# Reading the interface between a minibinder and a FeoA protein

The target was a FeoA family protein from Eggerthellaceae, one of a group of small proteins associated with bacterial ferrous iron uptake. The site lay along its beta strands and the helical surface beside them.

Target sequence: MSNAMVMEGVRSQACAGPSCQPMPLTFLKSGDTAQVTRVRGKGEVHHHLENLGFVAGASVSVVSEQAGNFIVAIKGAQVALDRSVASKIIVA

Starting minibinder, 66 residues: SNYRFLIVGDKISKRLREELIRLFKEKFPEAEVVVLIGGHNVIVQDENGEFRAYTPEEFLEILKNL

This is the structural model for those sequences.
Amino acid sequence: MSNAMVMEGVRSQACAGPSCQPMPLTFLKSGDTAQVTRVRGKGEVHHHLENLGFVAGASVSVVSEQAGNFIVAIKGAQVALDRSVASKIIVA
Amino acid sequence: SNYRFLIVGDKISKRLREELIRLFKEKFPEAEVVVLIGGHNVIVQDENGEFRAYTPEEFLEILKNL
């Protein structure tokens, strides 16, 4: 019987279902949670978002959304993003 | 009126931002305050979920007249 170190459980870290497809944060609804895959763009806004915790693997939840205004929870804090900024945050 | 969120732009001067937050929390202690990344304005979300935008000076005047 094999005792190989190649386990199916290692591949279970891979995404399954619709939440595995990368998408801008703006596609989420109030109450949704997703994982950050990356932040697009360059410059001060990009660095600021990373400093707030928008880095690969981080959990982000949408607290409220209306008319392109997003209030999200990241690393236990809440921040507001307009649609332009929110669209730079790619989640899955 | 009642509010769920005060959303304060992080490009507003620190002094004005602190005064806005102080007055807002005195009148609406149960509401939350959050920062708008890269914003120059104040946005409030009311109890119905609707957003309204103000300049910092406009909203400060509103708070003082409540």
């Amino acid at each position: 019987m094999s005792n190989a170190m190649v386990m199916e459980g290692v591949r279970s870290q891979a995404c399954a279902g619709p939440s595995c497809q990368p998408m801008p944060l703006t596609f989420l609804k109030s109450g949704d949670t997703a994982q950050v895959t990356r932040v697009r763009g360059k410059g001060e806004v990009h660095h600021h978002l990373e400093n707030l915790g928008f880095v690969a693997g981080a959990s982000v939840s949408v607290v409220s959304e209306q008319a392109g205004n997003f209030i999200v929870a990241i690393k236990g804090a809440q921040v507001a993003l307009d649609r332009s900024v929110a669209s730079k945050i790619i989640v899955a | 009126s009642n509010y769920r969120f005060l959303i304060v732009g992080d490009k507003i001067s620190k002094r004005l931002r602190e005064e806005l937050i102080r007055l807002f929390k005195e009148k609406f202690p149960e509401a939350e305050v959050v920062v708008l990344i890269g914003g120059h304005n104040v946005i409030v979300q009311d109890e119905n979920g609707e957003f309204r935008a103000y300049t910092p000076e406009e909203f400060l005047e509103i708070l003082k007249n409540l």

Every structure and binding outcome described here came from computation rather than experiment.

In the starting model, the binder's second strand paired with a target strand, with binder Val35 and Ile37 making backbone hydrogen bonds to target Ala80. Along that binder strand, Val34 rested on target Gln78, Leu36 on Ala80 and Leu81, and Ile37 on His48, Leu52 and Leu81. From the binder's first strand, Phe5 reached target Ile71 and Gln78, while Ile7 reached Ile71 and Ala80. Binder Gln45 hydrogen-bonded to target Ser64, and binder Phe51 lay against target Gln66 and Asn69.

Each candidate was made from the baseline, meaning the best design up to that point, and was compared with it.

## The first helix and first strand

Computationally, the binder carrying L16E bound less favorably than the starting design, which remained the baseline. Leu16, in the binder's first helix, had no stable contact with the target, yet with glutamate there the complex could not be modelled reliably. A negative charge in place of a hydrophobic side chain may have unsettled the binder's own fold.

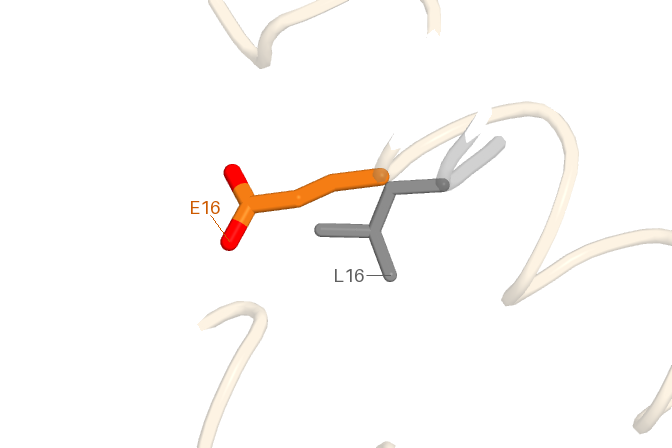
The L16E swap, with no target residue near enough to draw; close-ups show the old side chain in gray, the new one in orange and any target residues in blue. In every panel, a dashed line is a polar contact in that particular model; the discussion ignores those that don't recur across predictions.

The next candidate, L6I, was predicted to bind more loosely than the baseline and was dropped. Binder Leu6 sat in the first strand without engaging the target, and the isoleucine version found no dependable binding position. Isoleucine branches closer to the backbone than leucine, so altered packing within the binder was a plausible cause.

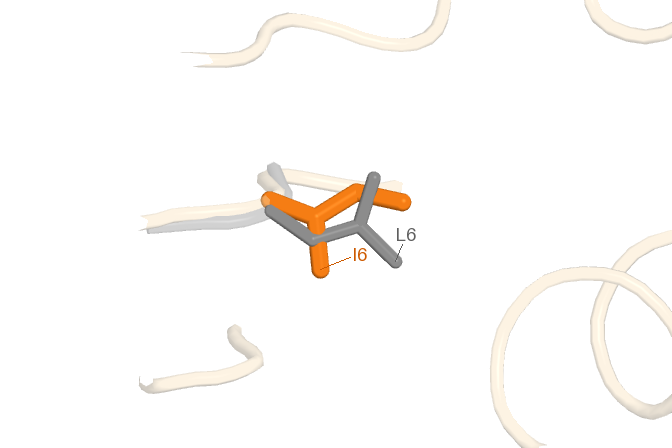
The L6I variant laid onto the earlier design's pose, with no target residue within drawing range.

Once R4Q was in place, the modelled binder held the target more loosely, so the baseline stood. Arg4, also in the binder's first strand, had no lasting target partner, but replacing it with neutral glutamine left the placement uncertain. The contacts did not explain this loss.

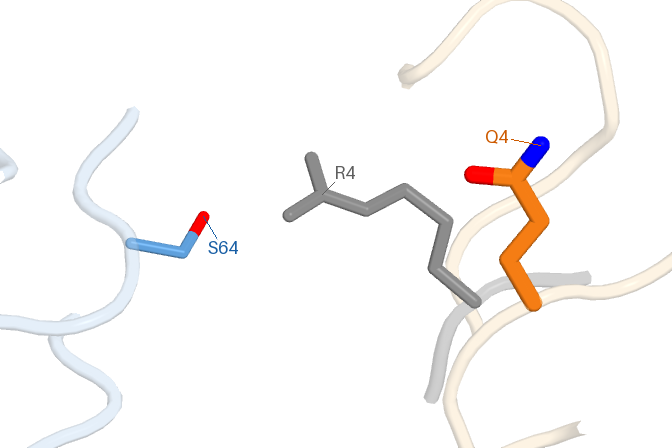
The R4Q variant laid onto the earlier design's pose, with target Ser64.

## The second strand and its surroundings

For V34S, the predicted binding outlook was strongly positive, and this candidate became the baseline. Binder Val34 had leaned on target Gln78, whereas the smaller, polar serine made no steady contact, and the whole binder shifted. Binder Ile37 gained a backbone hydrogen bond to target Asp82, and binder Leu36 and Ile43 settled against target Asn69. In exchange, binder Phe5 left target Ile71, Val35 lost its backbone bond to Ala80, and Ile37 left Leu52. The benefit therefore seemed to come from letting the binder sit differently.

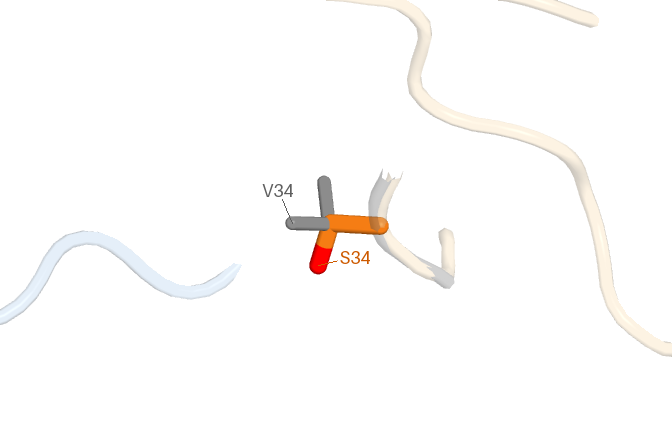
The V34S swap, with the old binder laid onto the new pose and no target residue close enough to draw.

For the candidate combining L36Y, G38V and F51T, predicted affinity fell sharply, and the baseline was kept. Binder Leu36 had covered target Asn69, Ala80 and Leu81, the loop residue Gly38 had grazed Asp82 and Val85, and Phe51 had rested on Ser64, Gln66 and Ile71. No trustworthy pose remained. Tyrosine and valine may have crowded the paired strands while threonine removed a broad aromatic surface, but these effects could not be separated.

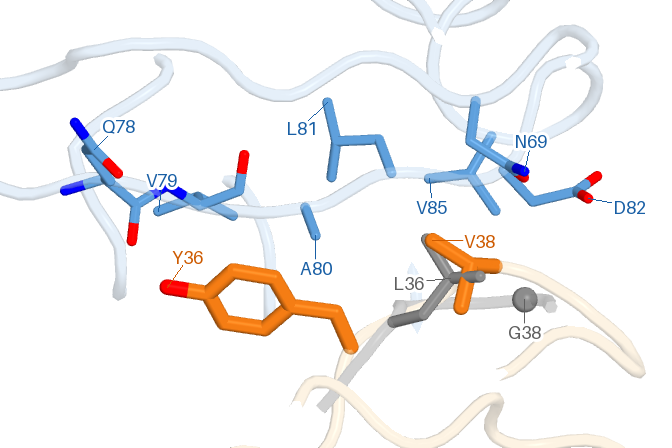
L36Y and G38V laid onto the earlier design's pose, near target Asn69, Ala80, Leu81, Asp82 and Val85.

When R17K, E30D and I37F were introduced together, computed binding declined steeply, and none was retained. Binder positions 17, in the helix, and 30, in a loop, kept their charges and stayed clear of the target. At binder position 37, phenylalanine preserved the backbone bonds and the packing against target His48 and Leu81, while trading Val85 for Leu52 and Val79. That exchange offered no obvious reason for so large a loss.

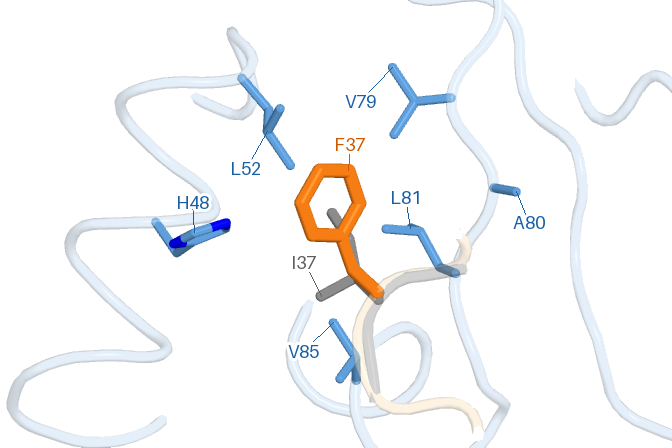
The I37F swap among target His48, Leu52, Val79, Ala80, Leu81 and Val85.

The binder carrying L6I, V8L and H40K was computed to bind far less favorably than the baseline and was set aside. Neither the first-strand positions 6 and 8 nor loop position 40 held a target contact before or after. L6I had already been unfavorable alone, which made it a suspect, although this candidate could not assign blame.

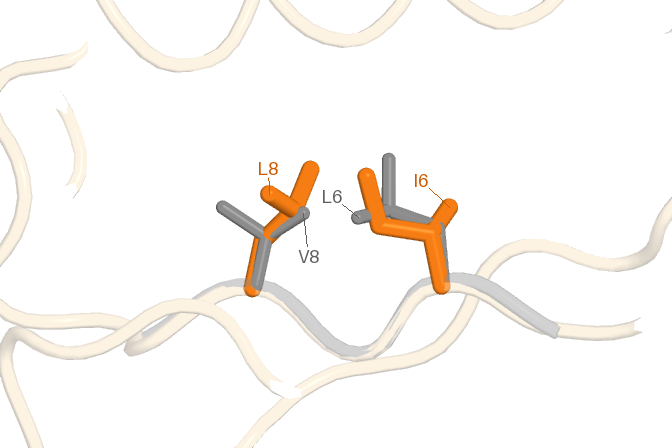
L6I and V8L, with the old binder laid onto the new pose and no target residue near enough to show.

The single swap L36Q gave a binder expected to be much looser than the baseline, and it was discarded. Binder Leu36 had fitted against target Asn69, Ala80 and Leu81, but with glutamine no convincing arrangement emerged. Its polar amide was probably a poor substitute for leucine's branched hydrocarbon tip over the nonpolar part of this patch.

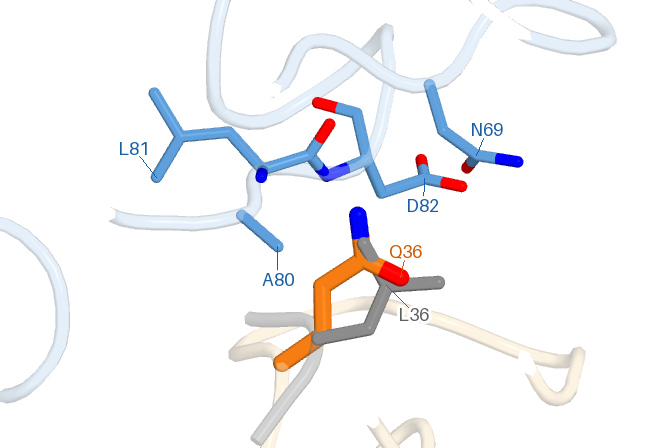
The L36Q variant laid onto the earlier design's pose, beside target Asn69, Ala80, Leu81 and Asp82.

Once F5L, V8I and H40K were made, the binder was predicted to hold the target much more tightly, and all three joined V34S in the baseline. Binder Phe5 had only brushed target Gln78, and Leu5 had no regular contact; positions 8 and 40 stayed off the target. The contacts left the gain unexplained. H40K had now appeared in both a large loss and a large gain, a reminder that a group's result says little about any one member.

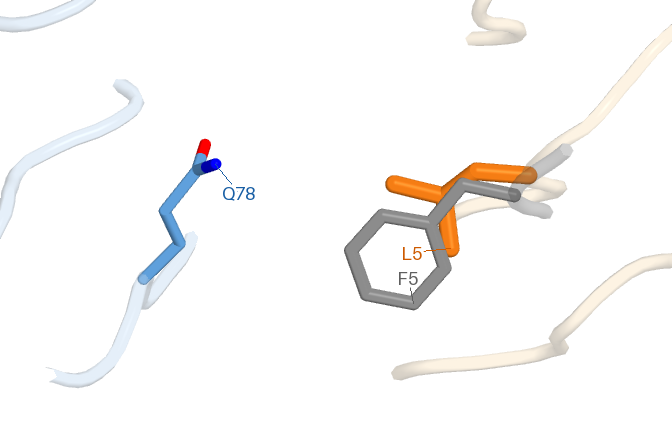
The F5L swap beside target Gln78.

## Where the second strand meets the target's helices

For I37F alone, the computed binding outlook was neutral, and the baseline kept isoleucine. Binder Phe37 maintained the backbone bonds to target Ala80 and Asp82 and still lay against His48 and Leu81, though no longer Val85. This largely hydrophobic pocket apparently had room for an aromatic ring but did not reward it.

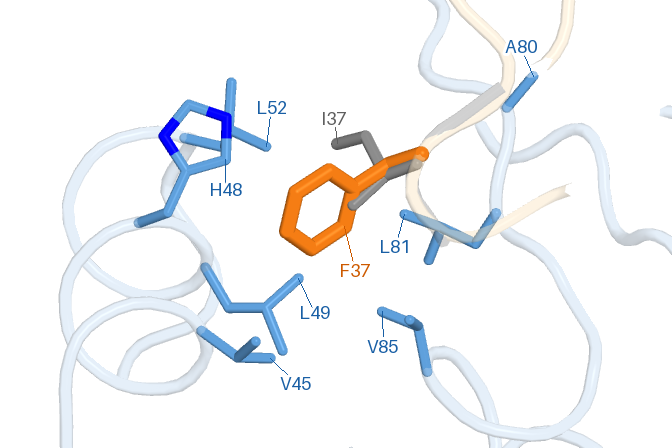
The I37F swap with target Val45, His48, Leu49, Leu52, Ala80, Leu81 and Val85.

With V35L, I37F and R52A together, predicted affinity fell, leaving the baseline unchanged. Binder position 35 skimmed target Ala80 before and after, as position 52 did target Gln66. Binder Phe37 kept isoleucine's contacts and also reached target Val45 and Leu49, so wider contact did not guarantee a better result. Because I37F alone had been neutral on this baseline, the cost probably came from the other swaps or from the combination.

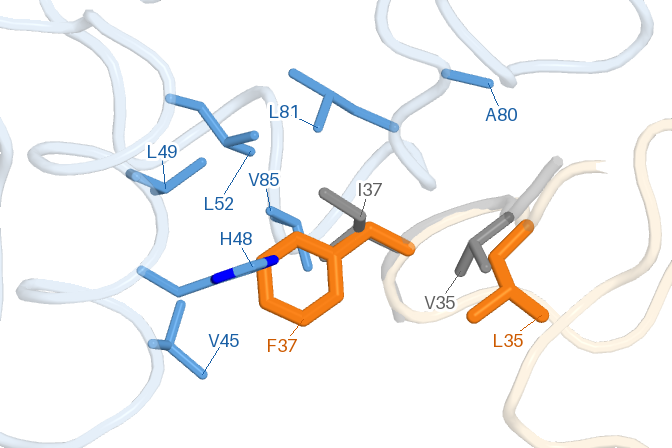
I37F and V35L, shown with target Val45, His48, Leu49, Leu52, Ala80, Leu81 and Val85.

When I37S was introduced, modelled binding declined severely, and the swap was rejected. Binder Ile37 had nestled among target His48, Leu81 and Val85 while its backbone bonded to Ala80 and Asp82. With serine, the binder could not be placed with confidence. Serine has the same backbone groups, so the strand pairing seemed to need support from a sizeable hydrophobic side chain, which either isoleucine or phenylalanine could supply.

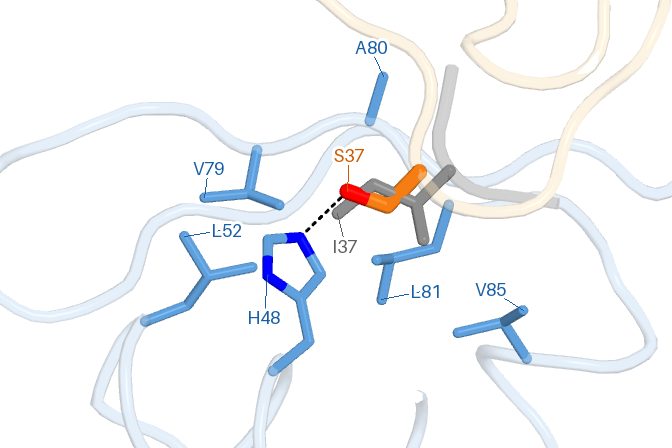
The I37S swap among target His48, Leu52, Val79, Ala80, Leu81 and Val85.

## The fourth strand and the wider sheet

Computationally, the binder carrying E50K bound more favorably, and it became the baseline. The swap reversed a charge on the binder's fourth strand, although neither side chain had a persistent target contact. Elsewhere, binder Leu5 came to rest on target Gln78, binder Ser34 hydrogen-bonded to that residue's backbone, and binder Val35 regained its backbone bond to target Ala80. The effect looked indirect, perhaps an electrostatic nudge toward fuller strand pairing.

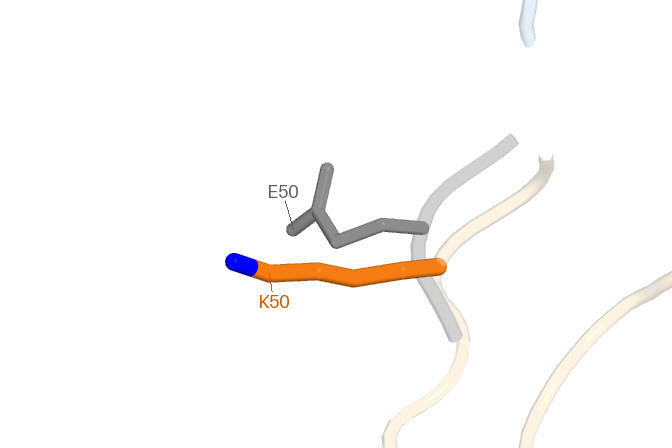
The E50K swap, with no target residue close enough to appear.

The candidate with L36M, I37N and F51T was predicted to be far looser than the baseline and went no further. Binder Leu36 had contacted target Asn69, Ala80, Leu81 and Asp82; Ile37 had met His48, Leu52, Leu81 and Val85; and Phe51 had covered Val63, Ser64, Gln66 and Ile71. Replacing all three left no reliable model of the complex. Polar asparagine at position 37 recalled the serine result, but any of the swaps could have contributed.

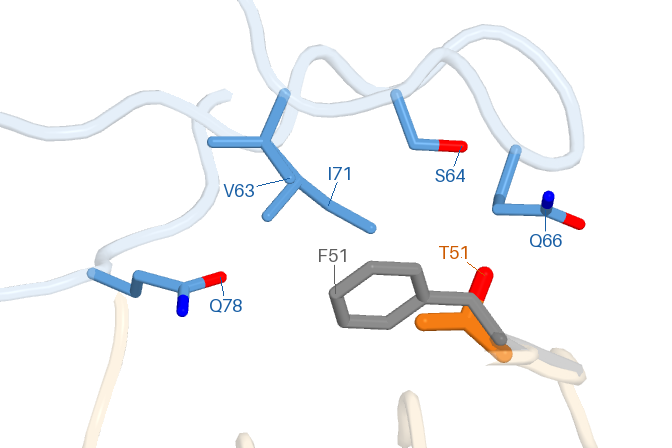
F51T laid onto the earlier design's pose, with target Val63, Ser64, Gln66, Ile71 and Gln78.

With N2K, L5K and L20I in place, the modelled binder held the target about as before, so the baseline did not change. Binder positions 2, in a loop, and 20, in the helix, remained out of contact, while Lys5 only grazed target Gln78, where leucine had packed. Binder Ser34 and Val35 lost their hydrogen bonds to the target, and Ile37 lost touch with target Leu52. Those contacts were apparently dispensable here, or their loss was offset by something the contacts did not show.

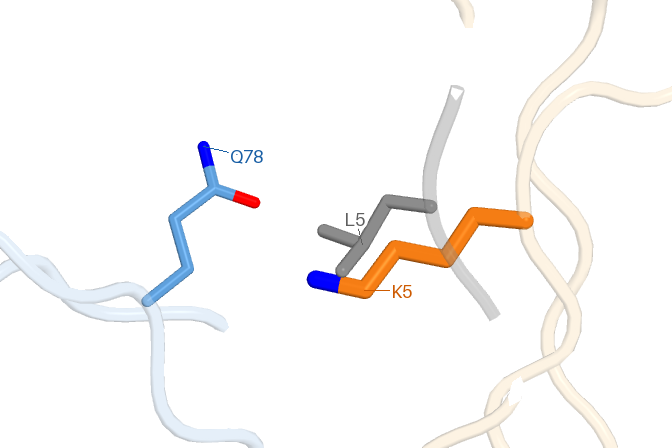
The L5K swap next to target Gln78.

## The middle of the paired strands

For L16K, L36N and R52K, the predicted binding outlook was neutral, and the swaps were not carried forward. Binder Lys16 stayed away from the target, and Lys52 brushed target Gln66 as arginine had. Binder Asn36 kept leucine's contact with target Ala80, lost Leu81, and formed hydrogen bonds to Asn69 and the backbone of Asp82. These bonds may have compensated for lost packing, using a geometry that the longer glutamine could not match. The tolerance of Lys16 also suggested that the earlier L16E result reflected more than a simple need for a hydrophobic residue there.

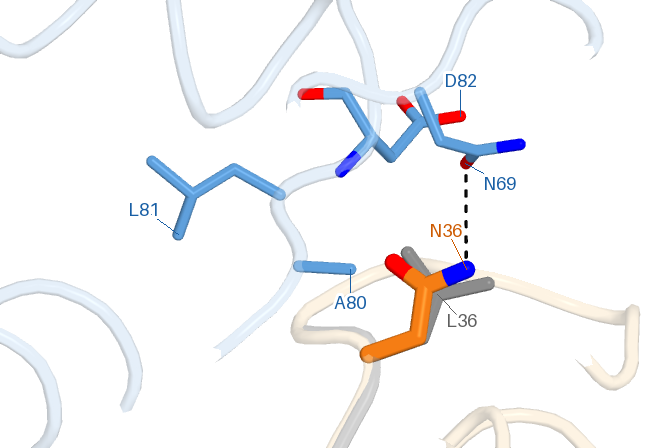
The L36N swap with target Asn69, Ala80, Leu81 and Asp82.

For the candidate carrying L36M, I37Y and R52M, computed affinity fell far below that of the baseline, which was retained. The packing of binder Leu36 and Ile37 around target Leu81, and the light touch of binder Arg52 on target Gln66, gave way to an uncertain placement. Tyrosine's hydroxyl might have been unwelcome in a pocket that accepted phenylalanine, but that swap was never tried alone.

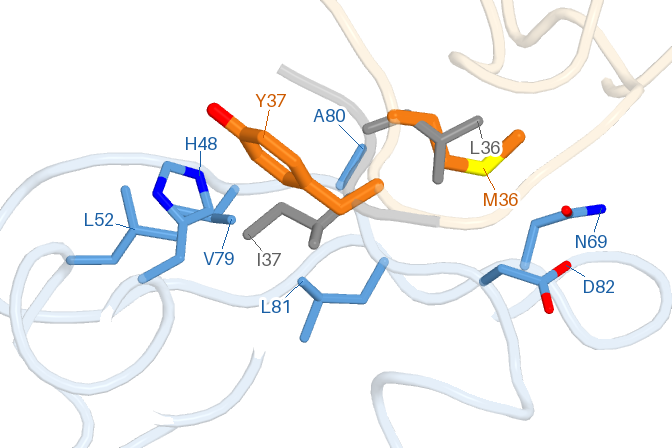
I37Y and L36M, shown with target His48, Leu52, Asn69, Val79, Ala80, Leu81 and Asp82.

When L36M was introduced by itself, predicted binding declined sharply, and leucine stayed. Binder Met36 touched the same target residues: Asn69, Ala80, Leu81 and Asp82. However, binder Leu5 and Ser34 lost their contacts with target Gln78, and Val35 lost its backbone bond to target Ala80. The longer, unbranched methionine may have seated the strand less well despite being hydrophobic. Since those hydrogen bonds had also vanished in a neutral candidate, their loss was unlikely to be the whole explanation.

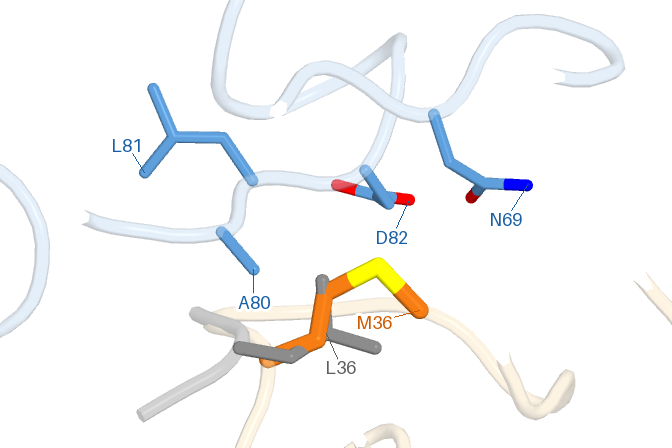
The L36M swap against target Asn69, Ala80, Leu81 and Asp82.

## The interface as a whole

The best design carried F5L, V8I, V34S, H40K and E50K. It was predicted to bind far better than the starting design, and its interface was modelled with confidence.

Final sequence: SNYRLLIIGDKISKRLREELIRLFKEKFPEAEVSVLIGGKNVIVQDENGKFRAYTPEEFLEILKNL

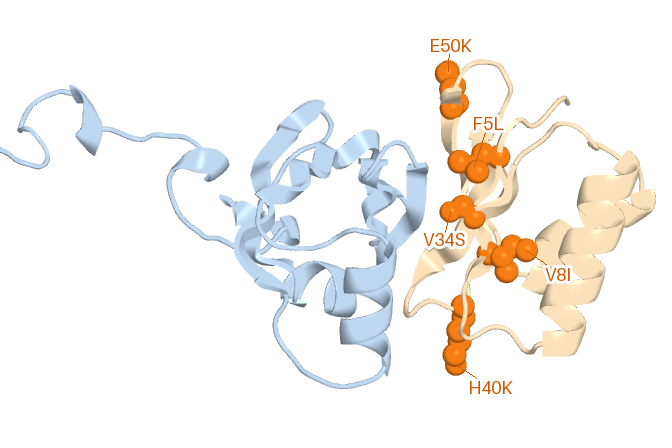
The whole final complex, with the target in pale blue, the binder in pale orange and the side chains that differ from the start as orange spheres.

The predictions favored a binder whose second strand paired with the target backbone, through binder Val35 to target Ala80 and binder Ile37 to Ala80 and Asp82. Position 37 called for a substantial hydrophobic side chain against target His48, Leu52, Leu81 and Val85, with isoleucine sufficient and phenylalanine no better. Position 36 favored leucine's particular shape over target Asn69, Ala80, Leu81 and Asp82, although a hydrogen-bonding asparagine was tolerated in one combination. At position 34, small, polar serine was preferred to valine.

Around that strand, the favored model placed hydrophobic binder side chains against the target: Leu5 on Gln78, Ile7 on Ile71 and Ala80, Ile43 on Asn69 and Ile71, and Phe51 on Val63, Ser64, Gln66 and Ile71. None of these positions was changed alone, so their individual needs remained less certain. Lysine was preferred to glutamate at binder position 50, even without a direct contact.

The predictions argued against serine at binder position 37 and glutamine or methionine at 36. More tentatively, because these swaps came only in groups, they disfavored asparagine or tyrosine at 37, tyrosine at 36, valine at 38 and threonine at 51. They also cautioned against treating positions away from the target as free to change, since R4Q, L6I and L16E each weakened the starting design's predicted binding.